# Designing a minibinder for Cytohesin 4

Target, Cytohesin 4: MDLCHPEPAELSSGETEELQRIKWHRKQLLEDIQKLKDEIADVFAQIDCFESAEESRMAQKEKELCIGRKKFNMDPAKGIQYFIEHKLLTPDVQDIARFLYKGEGLNKTAIGTYLGERDPINLQVLQAFVDCHEFANLNLVQALRFREGASDLGFGG

Starting binder: SSAEARARLMREVLRYLAKYGDEDPDDDEILDALAGLVDELGIDPEEAREIVRRVARAYRRAGRQ

The two are predicted to dock like this:
């Protein structure tokens, strides 16, 4: 055909109206897609901000633990004081005993020196420390009891 | 009191282990080293053995994560 030319010059009035409706709907969908993309980006930005703040908080806590362990290994009483001041340890006998029993980064000689002090609170901590061995055995027994429902299984010790 | 005597023995067991723990003394070696103190405090020998056993066990297990 010699007249290869302009489309859509031969569209009917109904076809033109339908094309405009399709273009309008396409435009609305594209705008909706862009709005959703913007909302997703905003949500990811909020998540990144929260994760960065949490990482900074955990890093500070780890630094304070590291400092406190070094202080404890040089002078156990000062180390305990440091941990309490920085909210890494409560001045509760059981909490201190459990902390010493875990011993993460603590020198055994320093632990023995602290527990050997004559102060009344150190004696209470020593008594609780000796009993921590019995708590270490409970985790396995507690898991078996909860799974089987048995309450009369003996604890180690 | 009896509670104070036991507390003192517990402290001395820990001090012994903090000082000589590298030699890995067993419970009998600790009891022999502290026999004079046990007599001075008037603690029953079987009770003293149990105190040494519990304190030494806890000390040896500490820091094992």

Every binding outcome here is computed from a predicted structure, and neither structures nor outcomes are measured.

## The binder's helices and tail

Does histidine in place of Arg60, in binder helix 3, enhance binding? The starting design has no reliable pose, so the arginine has no known partners.

Prediction: No, it reduces binding. The pose remains uncertain, leaving no contacts to explain why.

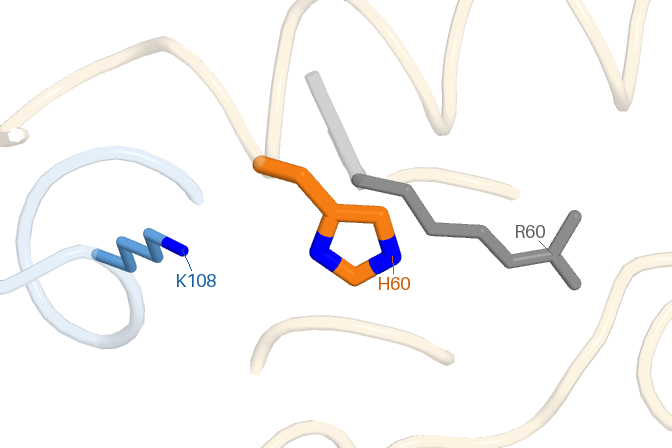
Histidine in place of Arg60 with target Lys108, showing the old side chain in gray, the new in orange and the target's in blue. Dashes in these pictures mark polar contacts in a single prediction; only those that persist from model to model count as bonds in the text.

Do valine in place of Tyr59 in helix 3 and arginine in place of Gln65 in the tail damage binding? Neither original residue can be placed against the target.

Prediction: They do; binding suffers. The model is still unsettled, and neither swap can be blamed alone.

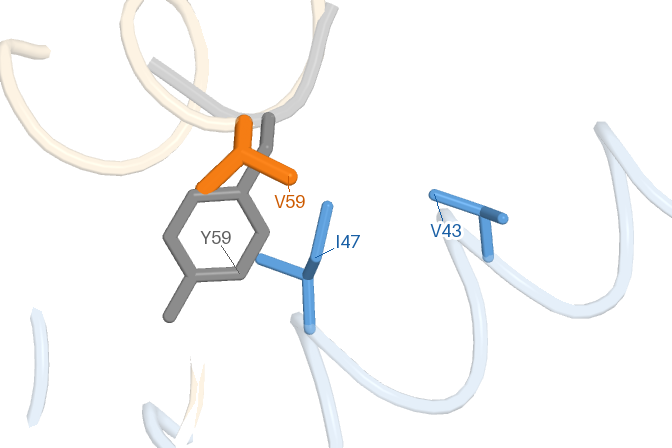
Valine in place of Tyr59 with target Val43 and Ile47, the old binder overlaid on the new pose.

With leucine in place of Ala7, a helix 1 residue whose partners are also unknown, does binding go down?

Prediction: Yes, it goes down. No dependable pose offers a reason, and the starting design remains the running best.

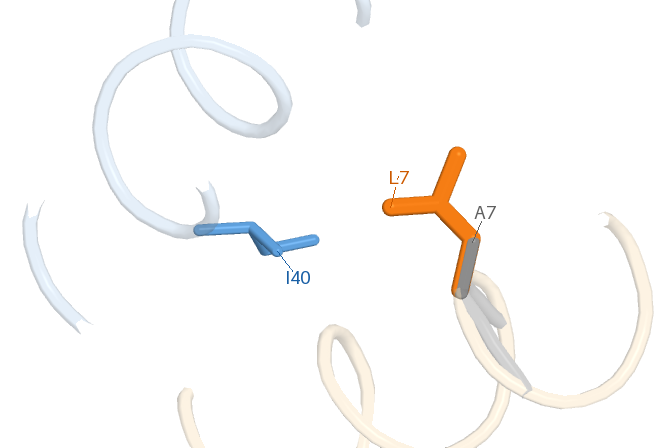
Leucine in place of Ala7 with target Ile40, the old binder overlaid on the new pose.

Would threonine in place of Val13 in helix 1, together with valine in place of Ala62 in the tail, raise or lower binding? Neither position has defined contacts yet.

Prediction: Raise it, most likely. The binder now settles into a pose, with Val62 against target Lys108 and Phe129, while Thr13 makes no lasting contact. The larger nonpolar side chain may anchor the tail, though the two effects cannot be separated. Both swaps carry forward.

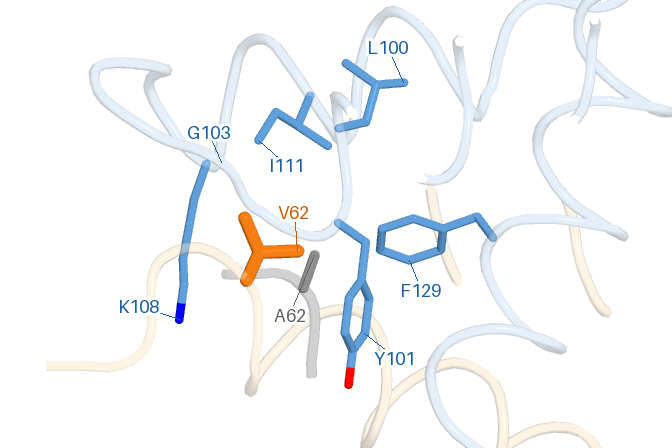
Valine in place of Ala62, with target Tyr101, Lys108, Ile111 and Phe129.

Is a design with lysine in place of Glu12 and asparagine in place of Arg64 affinity-enhancing, affinity-reducing or neutral? The originals, in helix 1 and the tail, have no consistent target partners.

Prediction: Neutral. The replacements find none either, which probably explains why their charges matter little. Neither is kept.

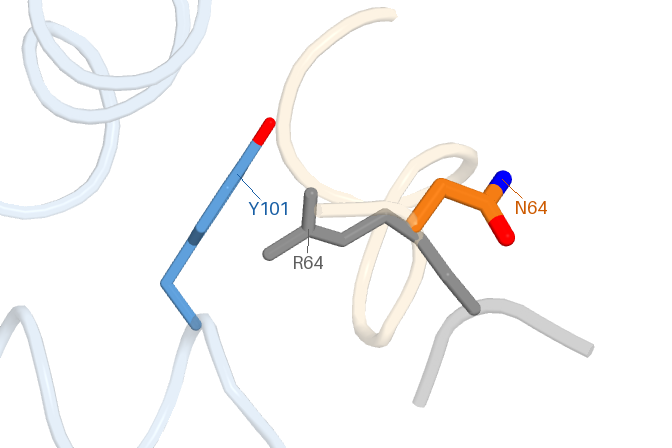
Asparagine in place of Arg64, with target Tyr101.

## Around target Arg118, Val130 and His133

Does lysine in place of Arg11 enhance binding? This helix 1 arginine rests against target Gly116 and Arg118, despite sharing the latter's positive charge.

Prediction: No, it reduces binding. The pose becomes uncertain. Lysine preserves the charge, so arginine's reach or flat guanidinium group may be what counts.

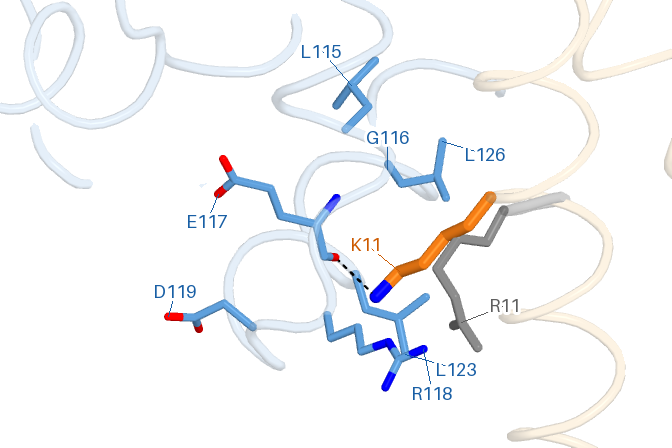
Lysine in place of Arg11, with target Gly116, Glu117 and Arg118.

Does aspartate in place of Arg57 damage binding? The arginine, in helix 3, only grazes target His133.

Prediction: It doesn't; binding improves greatly. Aspartate also just grazes His133, so direct contacts do not explain the gain from this charge reversal. Asp57 joins the running best.

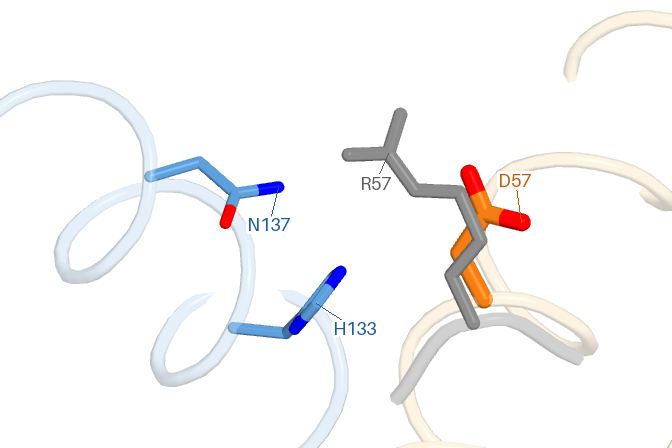
Aspartate in place of Arg57, with target His133 and Asn137.

With leucine in place of Val55, which lies in helix 3 against target Val130, does binding go down?

Prediction: Yes, it falls sharply. The binder can no longer be placed reliably. Both side chains are nonpolar, suggesting that leucine's extra length or different branching fits poorly.

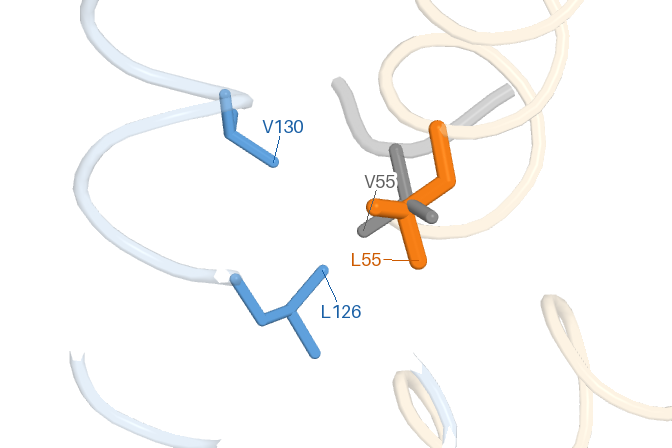
Leucine in place of Val55, with target Leu126 and Val130.

Relative to the running best, would leucine in place of Arg11, the neighbor of target Gly116 and Arg118, raise or lower binding?

Prediction: Lower it, most likely, and by a lot. No clear pose survives. Removing a positive charge beside Arg118 should ease repulsion, but arginine's packing is apparently worth more.

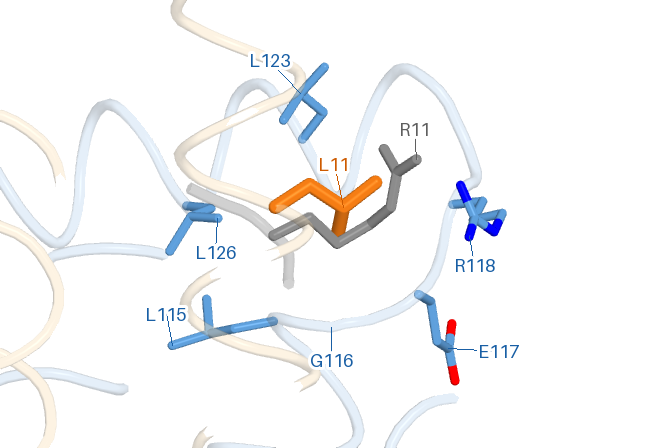
Leucine in place of Arg11, with target Gly116, Arg118 and Leu123.

How would methionine in place of Ala58 be classed: enhancing, reducing or neutral? This helix 3 alanine nestles against target Phe129 and His133.

Prediction: Strongly affinity-reducing. The pose is again unresolved, plausibly because a long side chain cannot fit where the two helices approach so closely.

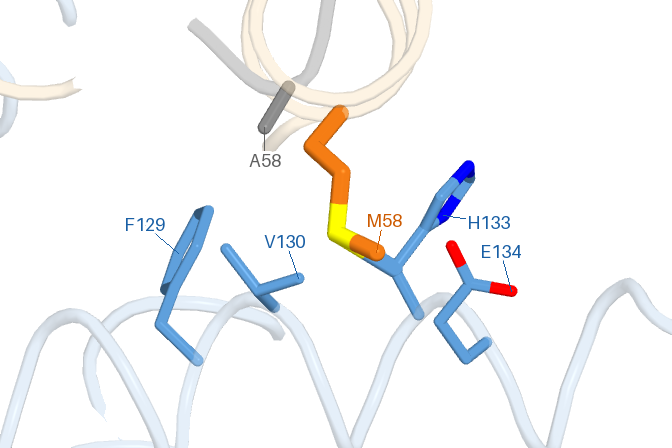
Methionine in place of Ala58, with target Phe129, Val130, His133 and Glu134.

## Around target Leu115, Gly116 and the interface edges

Does valine in place of Leu14 enhance binding? The leucine, in helix 1, meets target Leu115 and Leu126.

Prediction: Yes, it enhances binding greatly. Valine keeps both partners, while binder Tyr59 gains contact with target Gly112 and binder Val55 leaves target Val130. A side chain branched nearer the backbone may let the binder seat differently on this hydrophobic patch. Val14 carries forward.

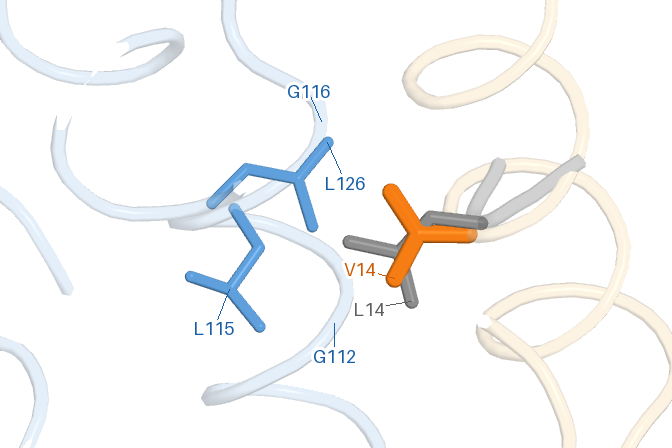
Valine in place of Leu14, with target Gly112, Leu115, Gly116 and Leu126.

Does tyrosine in place of Gln65 damage binding? The glutamine ends the binder's tail and brushes target Tyr101 and Lys102.

Prediction: It doesn't; binding is stable. Tyrosine only skims target Lys102 and Glu104, probably burying too little of its ring to help. The swap is dropped.

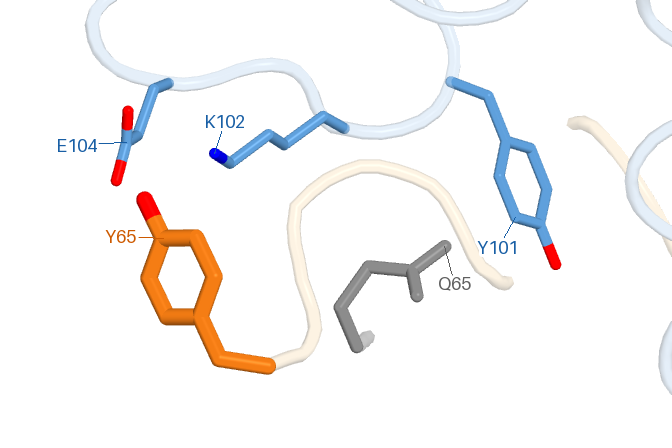
Tyrosine in place of Gln65, with target Tyr101, Lys102 and Glu104.

With glutamine in place of Arg15, does binding go down? This helix 1 arginine lies against target Gly116 and hydrogen-bonds to its backbone.

Prediction: No, it stays about level. Glutamine makes the same contacts, and binder Gln65 settles against target Tyr101. The hydrogen bond seems not to need a charged partner. The running best retains Arg15.

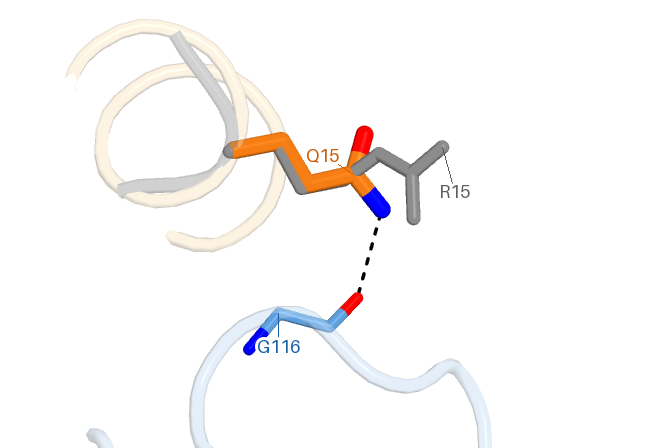
Glutamine in place of Arg15, with target Gly116.

Would arginine in place of Asp57, restoring the starting residue, raise or lower binding? The aspartate hardly reaches target His133.

Prediction: Neither; binding would likely be unchanged. Arginine now presses against His133 and hydrogen-bonds to it, and binder Val55 regains target Val130. However, binder Arg15 loses its bond to target Gly116, and binder Ala58 parts from His133, so gains and losses may cancel. Aspartate's earlier advantage, seen alongside Leu14, appears to depend on context. Asp57 stays.

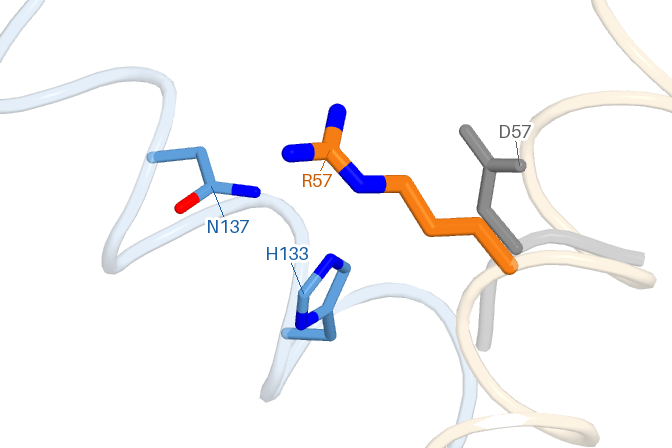
Arginine in place of Asp57, with target His133 and Asn137.

Is valine in place of Arg11, combined with glycine in place of Ala58, enhancing, reducing or neutral? Arg11 contacts target Gly116 and Arg118, while Ala58 sits against target Phe129, Val130 and His133.

Prediction: Strongly affinity-reducing. Val11 meets target Gly116 and Leu126, Gly58 makes only glancing contact with target Tyr101, Phe129 and His133, and binder Arg15 comes near the like-charged Arg118. Lost packing, repulsion and glycine's tendency to loosen helices could all contribute, so neither swap can be singled out.

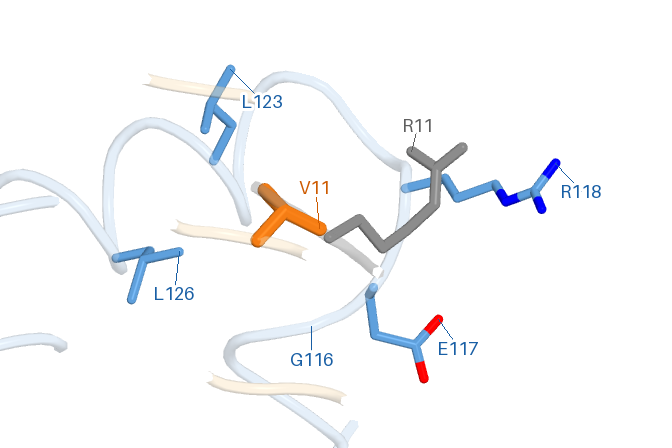
Valine in place of Arg11, with target Gly116, Arg118 and Leu126.

Does isoleucine in place of Val14, which touches target Leu115 and Leu126, enhance binding?

Prediction: No, binding is essentially unaltered. Isoleucine holds both leucines. Binder Val55 recovers target Val130, but binder Arg15 loses its bond to target Gly116 and binder Tyr59 leaves target Gly112. Isoleucine has leucine's size and valine's branching, which suggests that shape matters more than size here. Val14 stays.

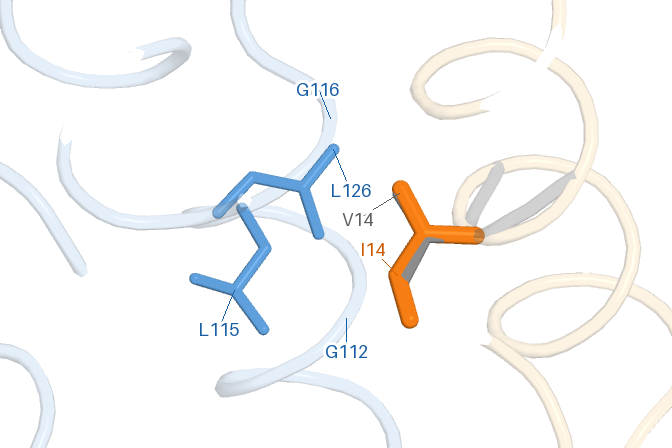
Isoleucine in place of Val14, with target Gly112, Leu115, Gly116 and Leu126.

## The whole interface

The best design overall has threonine in place of Val13, valine in place of Leu14, aspartate in place of Arg57 and valine in place of Ala62. It is predicted to bind far better than the start, with a confidently modelled interface.

Final binder: SSAEARARLMRETVRYLAKYGDEDPDDDEILDALAGLVDELGIDPEEAREIVRRVADAYRRVGRQ

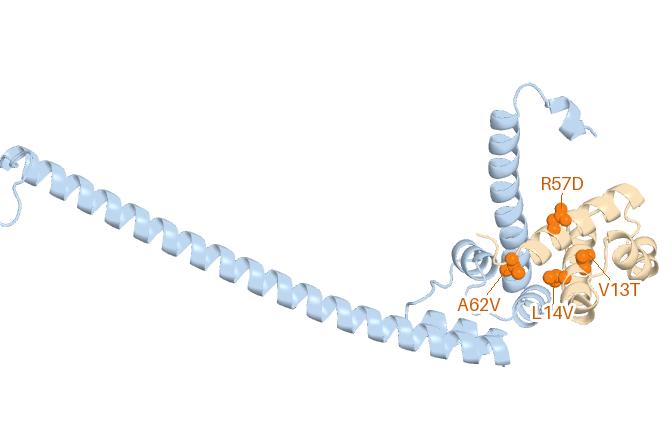
The final complex, with the target in pale blue, the binder in pale orange and side chains that differ from the start as orange spheres.

On binder helix 1, the predictions favor nonpolar side chains facing the target's leucines. Ala7 meets target Leu123, Met10 spans target Leu126, Gln127 and Val130, and position 14 suits valine or isoleucine against target Leu115 and Leu126. Position 11 favors arginine over lysine or leucine, even beside target Arg118. Position 15 accepts arginine or glutamine, both able to hydrogen-bond to the backbone of target Gly116.

On helix 3, the models favor compact residues, valine at 55 and alanine at 58, beside the target helix bearing Phe129, Val130 and His133. Binder Arg54, never varied, forms salt bridges with target Asp131 and Glu134. Binder Tyr59 and the backbone of Arg60 hydrogen-bond to target Lys108, and binder Arg61 leans on target His133. In the tail, nonpolar Val62 covers target Phe129, and Gly63 makes a backbone hydrogen bond with target Tyr101.

The predictions argue against adding bulk at binder positions 55 and 58, or replacing Arg11 merely because a like charge sits nearby. They favor aspartate at 57 strongly alongside Leu14 but accept arginine equally alongside Val14, so a swap is best judged again whenever the rest of the binder changes.